How does a small protein grip a site made of a strand edge and a run of loops? Backbone groups there need hydrogen-bond partners, greasy side chains need cover, and any charge that loses its water needs compensation. Our target is a tRNA-specific adenosine deaminase from Clostridiaceae, and our binder is an 88-residue miniprotein. Every structure and binding verdict here comes from computation, not experiment.

Target sequence: MEEVLYDNYYMEARREALLALSKDEVPVGCVVVKDGEIIGRGHNMTETAADPSAHAEVIAIREAAKALGTWRLTGATLYVTLEPCLMCASLIKKSRIGKVVIGAIEPEEGAFGSVASISLLPPRGRQIEVVWLKDEFSGDLMTSYFKKLRSRR

Starting binder: RELKFESGTLRSIEDTSDENFVKITVEYYKFDDEDNYEDPFRSSYVSYDGKIEDEYFDIFINNILRFLARQEGFSEEEIEKVRKFLLQ

In silico complex, binder last:
């Protein structure tokens, strides 16, 4: 099996996804980086927190904003293991994040091109740079998780 | 590699520094922007198995084409020209 060399920050997002899996949560992880430092990190906690908005991105962005003392995350890069849904994509845009690095496609809810494309709105102003990493490991985590969840029925 | 239009320049940059590594970055720079145009459109696709024809690449390409069509007003002929350029 060939070794794959991902960005160290992206690998921290994958570690968060594995933490979520260990807690029987949807295995999605996220880190927010600015000026060479991780200023926020999170993983899915919707079941644990009883909070439908407790997605990896939401948690990481809230932590980053607190660390900076501002809601404006200008100059930050968000690394996430799974294509953000429309809720998270909208939050990413509102937060002034300029770059998103995405591991795996989310074909049913993904809002960076799959079912919607938040980065194409509005026509002027803040364009979000998107990097697709083609991380099949993170995609397989999602597939395996939902297969396991289905088998409990 | 570059493809020029009346409205700007489309640039495609490939990095194949490793036998199984492919990185493709596409940028679009408008001609009529002010000198302080901060960010061109930019998107990247990265493959660690050297294979390109996949669902990830399709989304990457389609996002670029949709941006050019909806945000930059490219005609269907221009979009097809870009599609061919990016897929070659």

At the outset, binder Ser44 and Val46 pair backbone to backbone with the target strand at Val130 and Trp132. The binder's first helix lies across target Ile105, Trp132 and Leu120. Each round modifies the best design so far, the baseline.

Is binding diminished in the P40V/N63E/I79V variant?

Prediction: No, it is enhanced, and this becomes the baseline. Binder Asn63 donates a hydrogen bond to the backbone of target Phe112. Glu63 instead lies against Phe112 and Gly113 and hydrogen-bonds to Ser117 and Ser119, whose hydroxyls suit a carboxylate. Binder Val40 only grazes the target and Val79 stays clear, so Glu63 is the likeliest contributor, though it is not tested alone.

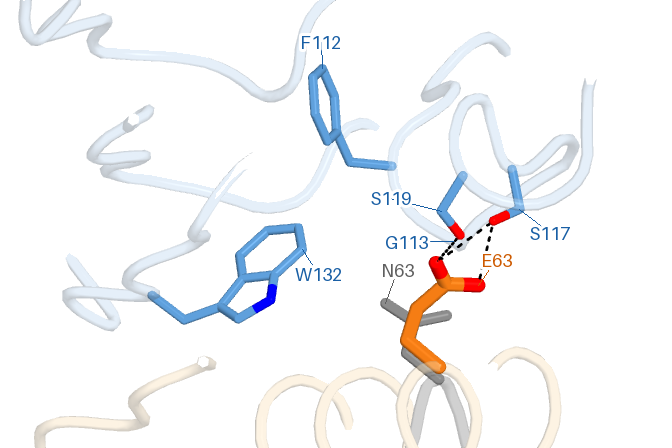
N63E near target Phe112, Gly113, Ser117 and Ser119, with the old side chain gray, the new orange and target residues blue. Only one of the repeated predictions is pictured each time, with dashes for its possible hydrogen bonds; the description keeps to bonds found in a majority of the models.

If Y45L/R66K goes into the binder, is the complex more or less stable?

Prediction: More stable, so both replacements carry forward. Binder Leu45 rests against target Trp132 and Lys134, which Tyr45 hardly reaches. Binder Lys66 keeps arginine's contact with target Leu120 but gives up its hydrogen bond to the Gly113 backbone. Meanwhile, binder Tyr56 gains one to the backbone of target Ile105. Closer nonpolar packing may outweigh the losses.

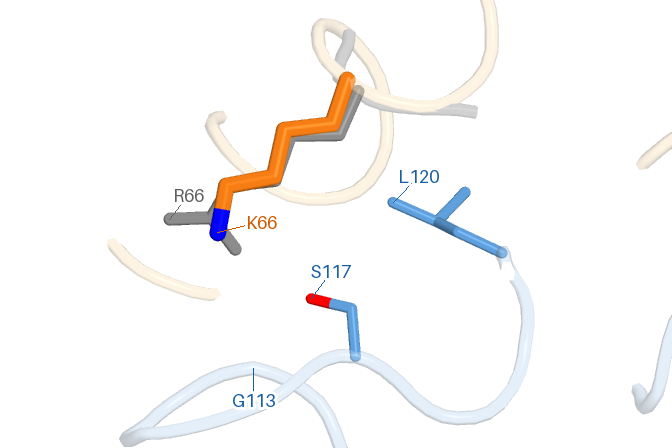
R66K beside target Gly113, Ser117 and Leu120.

Suppose we can afford only variants that improve binding. Does K51D/D54P/Y56I qualify?

Prediction: It doesn't; binding drops sharply. Binder Asp51 loses Lys51's backbone hydrogen bond to target Lys134, and Pro54 loses Asp54's salt bridge to it. Binder Ile56 still touches target Ile105, Trp132 and Lys134, but lacks tyrosine's contact with Ala104 and its hydrogen bond to Ile105. Any of these losses could matter.

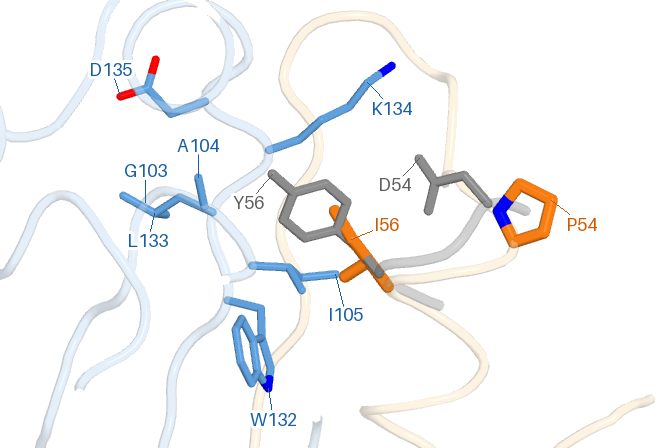
Y56I and D54P near target Ala104, Ile105, Trp132 and Lys134.

Is F21M/S43D/V46T likely to harm binding?

Prediction: Yes, likely harmful. Binder Thr46 preserves the strand pairing but loses valine's contact with target Leu133, plausibly because a hydroxyl is a poor neighbor for leucine. Binder Asp43 keeps serine's hydrogen bond to target Val130 and adds one to Gln127, while position 21 stays off the interface.

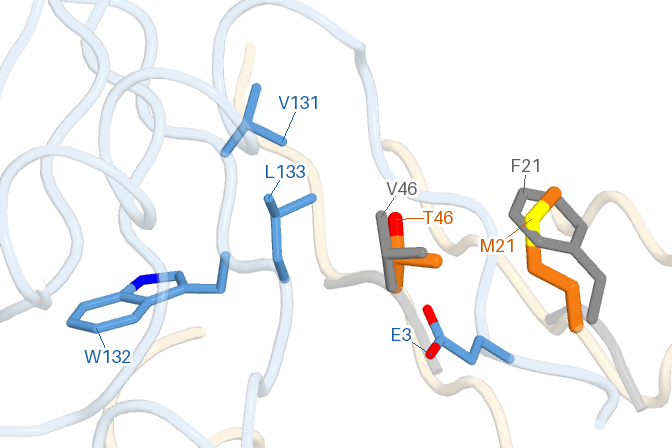
V46T and F21M, with target Val131, Trp132 and Leu133.

Does D54Y/Y56F hold the target more firmly than the baseline does?

Prediction: No, far less firmly, and no reliable bound structure emerges. Binder Tyr54 lacks the charge that pairs Asp54 with target Lys134. Binder Phe56 keeps a ring but lacks the hydroxyl available to bond with target Ile105. Without a trustworthy pose, such explanations rest on the old contacts alone.

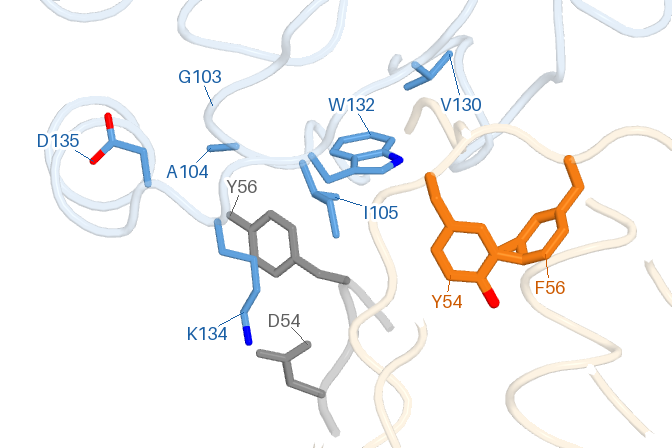
Y56F and D54Y laid onto the baseline pose, near target Ile105, Trp132 and Lys134.

Does Y48L/I59V/E63F diminish binding?

Prediction: Yes, greatly, leaving the binder's placement uncertain. In the baseline, binder Tyr48 only brushes target Leu133, whereas binder Ile59 nestles among Ile105, Gly113, Ser114 and Trp132. Valine would fill less of that space, and binder Phe63 could not reproduce glutamate's hydrogen bond to target Ser117.

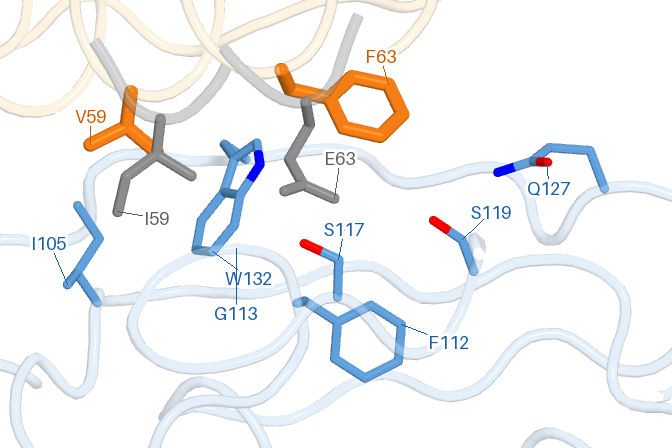
E63F and I59V laid onto the baseline pose, near target Ile105, Phe112, Ser117 and Trp132.

Would F41R/L45A/R70H make the complex more or less stable?

Prediction: Much less stable, with no dependable pose. Binder Phe41 normally leans on target Gln127, Leu45 on Trp132 and Lys134, and Arg70 on Leu120, to which it also hydrogen-bonds. Alanine would remove most of the cover at 45, but the damage cannot be assigned to one replacement.

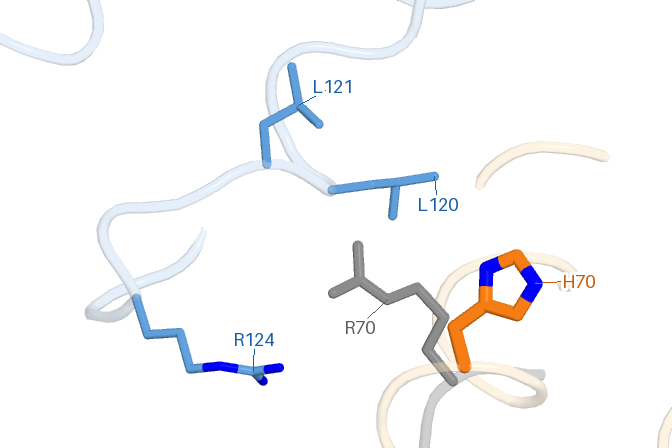
R70H laid onto the baseline pose, beside target Leu120, Leu121 and Arg124.

Does R42A/Y56R/K66M qualify as an improvement in binding?

Prediction: It doesn't; binding falls steeply and the arrangement is unresolved. Binder Ala42 would be too short for arginine's contact with target Glu129, although Met66 might still cover Leu120. Binder Arg56 would bring a positive charge among target Ile105, Trp132 and Lys134, probably an unwelcome setting.

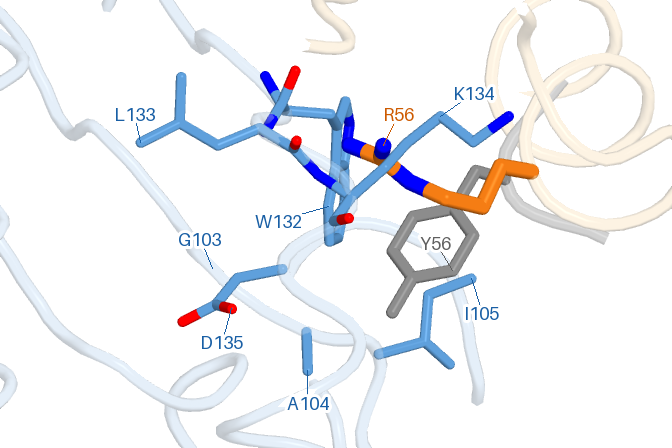
Y56R laid onto the baseline pose, near target Ile105, Trp132 and Lys134.

Should we expect F41I/Y56D/R70S to hurt binding?

Prediction: Yes, severely, and no convincing complex forms. Might binder Asp56 pair with target Lys134? Perhaps, but it would surrender the ring's broad nonpolar contact. Binder Ile41 and Ser70 also shrink the side chains that meet target Gln127 and Leu120.

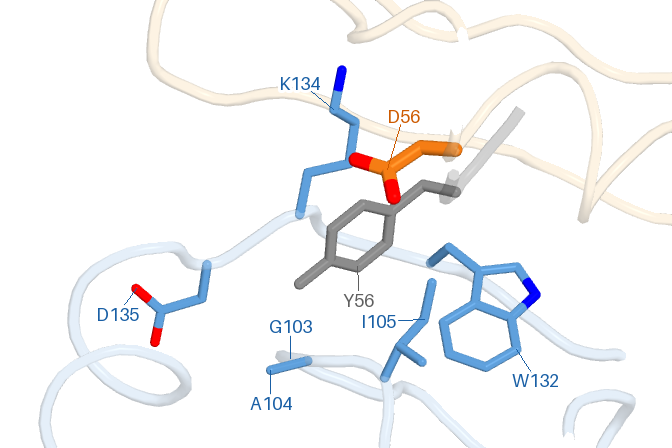
Y56D laid onto the baseline pose, near target Ala104, Ile105, Trp132 and Lys134.

Does F21N/Y56L/E63W leave the target more firmly bound?

Prediction: No, much less firmly, again without a credible pose. Binder Phe21 has no lasting target contact to lose. Binder Leu56 stays greasy but cannot hydrogen-bond through its side chain, while Trp63 puts a bulky ring where a carboxylate meets target Ser117. Hydrophobicity alone seems insufficient here.

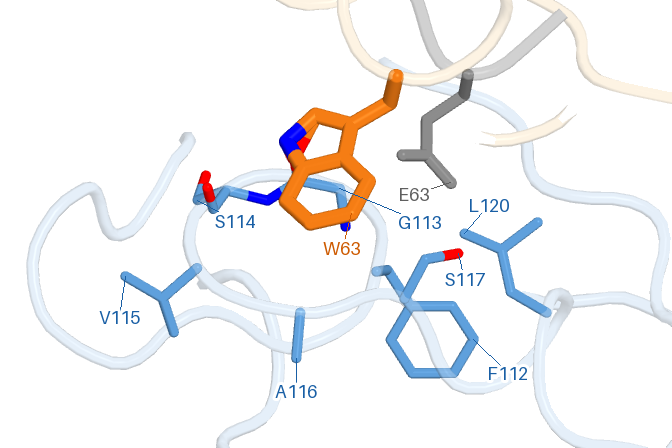
E63W near target Phe112, Gly113, Ser117 and Leu120.

Is binding weaker in the S43Q/L45F/E63T variant?

Prediction: Yes, much weaker. Binder Gln43 touches target Val130 but loses serine's hydrogen bond to it. Binder Phe45 retains contact with target Lys134 and lets go of Trp132. Binder Thr63 scarcely reaches target Phe112, Gly113 or Ser117, suggesting that polarity needs sufficient length at this position.

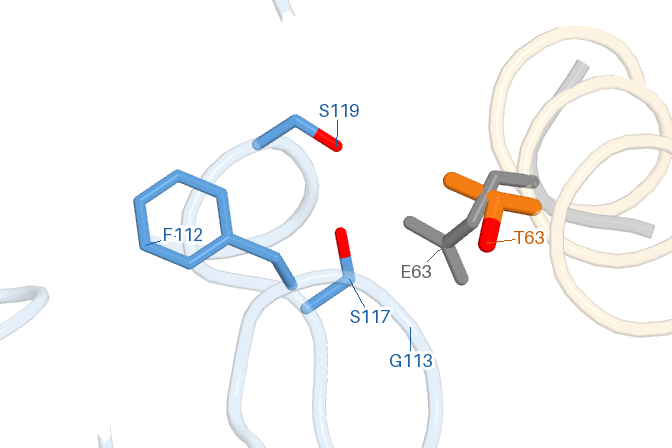
E63T near target Phe112, Gly113, Ser117 and Ser119.

With S43A/L45I/Y48D, does the complex gain or lose stability?

Prediction: It loses a great deal. Binder Ala43 has no hydroxyl for target Val130, and Ile45 keeps Trp132 but loses Lys134. Binder Tyr56 also slips from target Ala104 and Trp132. New contacts, including binder Asp48 against target Leu5, apparently cannot compensate.

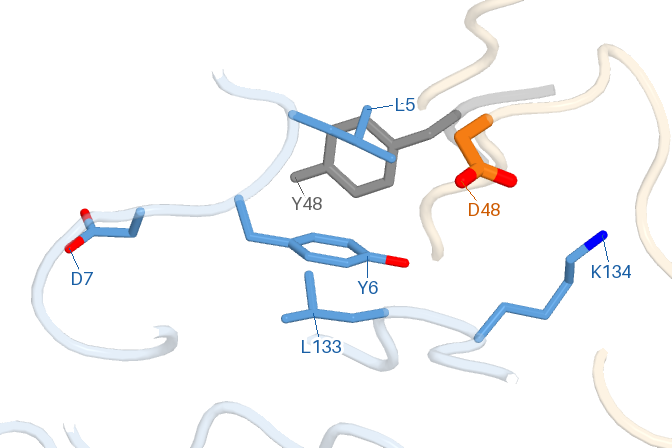
Y48D near target Leu5, Tyr6 and Leu133.

On a budget reserved for better binders, does E27V/D39E/E55P qualify?

Prediction: It qualifies; binding goes up, and we have a new baseline. Positions 27 and 39 stay off the target, and binder Pro55 touches target Ile105, as glutamate does. Proline suits the start of a helix and may steady this one. Binder Arg42 gains a backbone hydrogen bond to target Gln127, and binder Asp49 takes over from Asp54 as the partner of target Lys134. The contacts do not single out a cause.

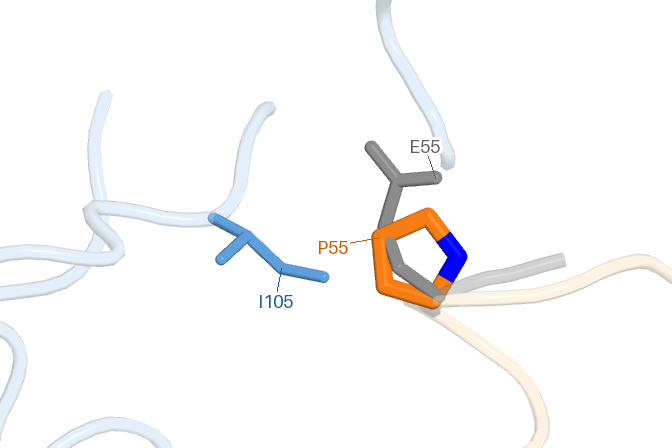
E55P beside target Ile105.

Is T16D/S47V/E72Q likely to be harmful?

Prediction: Yes, binding declines. Binder positions 16 and 72 lie off the interface, and Val47 loses only serine's faint touch on target Lys134. Binder Lys51 loses its backbone hydrogen bond to that lysine, but Tyr48 and Asp54 gain contacts there. These exchanges do not clearly explain the decline.

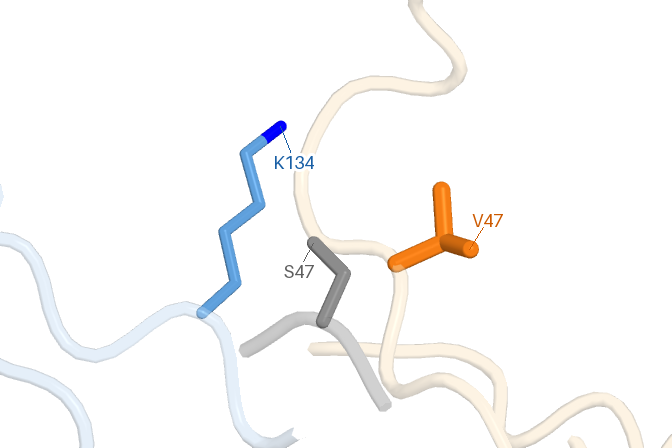
S47V beside target Lys134.

Is the target held more firmly with Y37E/Y48K/R70I?

Prediction: No, about as firmly, so the baseline stays. Binder Lys48 forms a salt bridge with target Glu2, while position 37 makes no contact. Binder Ile70 removes a positive charge near target Arg124 but largely abandons Leu120. Gains and losses may cancel.

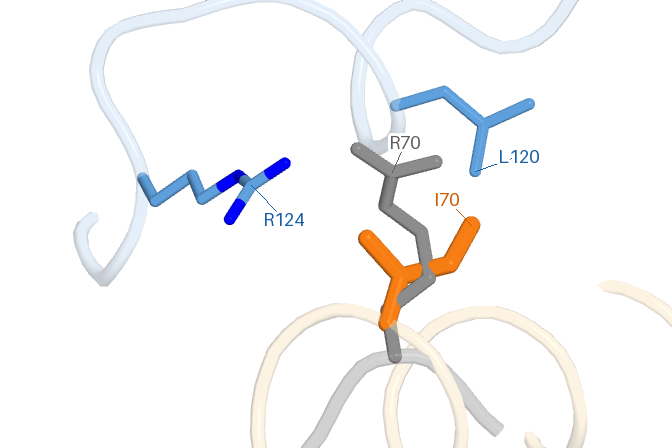
R70I beside target Leu120 and Arg124.

Is binding reduced by F21G/P55Y/F60A?

Prediction: Yes, drastically, and the pose cannot be trusted. Binder Tyr55 replaces the compact proline against target Ile105. Binder Phe21 makes no steady contact and Phe60 only skims target Trp132, so removing their rings may instead undermine the binder's own fold.

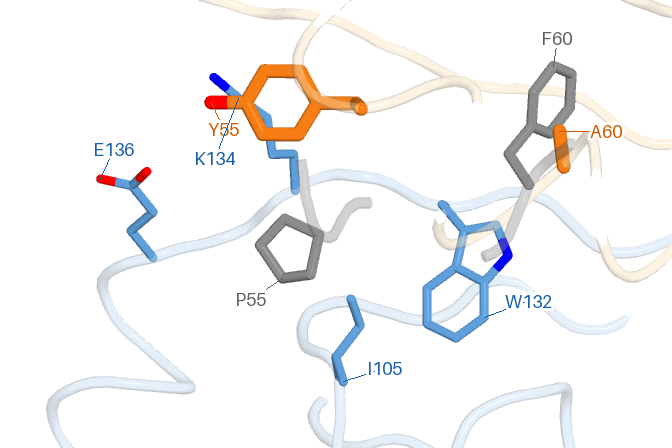
P55Y and F60A laid onto the baseline pose, near target Ile105, Trp132 and Lys134.

The best design overall comes from the E27V/D39E/E55P round and also carries P40V/N63E/I79V and Y45L/R66K. It is predicted to bind far better than the starting design, with a confidently modelled interface.

Final binder: RELKFESGTLRSIEDTSDENFVKITVVYYKFDDEDNYEEVFRSSLVSYDGKIEDPYFDIFINEILKFLARQEGFSEEEVEKVRKFLLQ

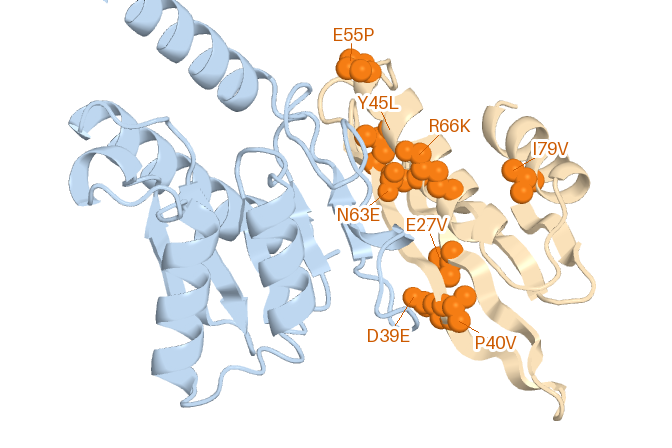
The final complex, with the target pale blue, the binder pale orange and side chains changed from the start as orange spheres.

So what does this target want? The predictions favor a binder strand paired with target Val130 and Trp132 through Ser44 and Val46. Along it, they favor a small hydrogen-bond donor at 43, leucine at 45 against target Trp132, and a nonpolar side chain at 46 against Leu133. In the helix, they favor Pro55, Tyr56 and Ile59 around target Ile105, with tyrosine offering both a ring and a hydrogen bond. Binder Glu63 supplies a long polar reach to target Ser117 and Ser119, Lys66 meets Ser117 and Leu120, and a loop carboxylate pairs with target Lys134.

The predictions disfavor replacing binder Tyr56 or Ser43, putting aromatic or short side chains at 63, and swapping Leu45 for alanine, isoleucine or phenylalanine. Positions 48 and 70 look more tolerant. Because every replacement comes in company, these preferences remain inferences from groups of changes.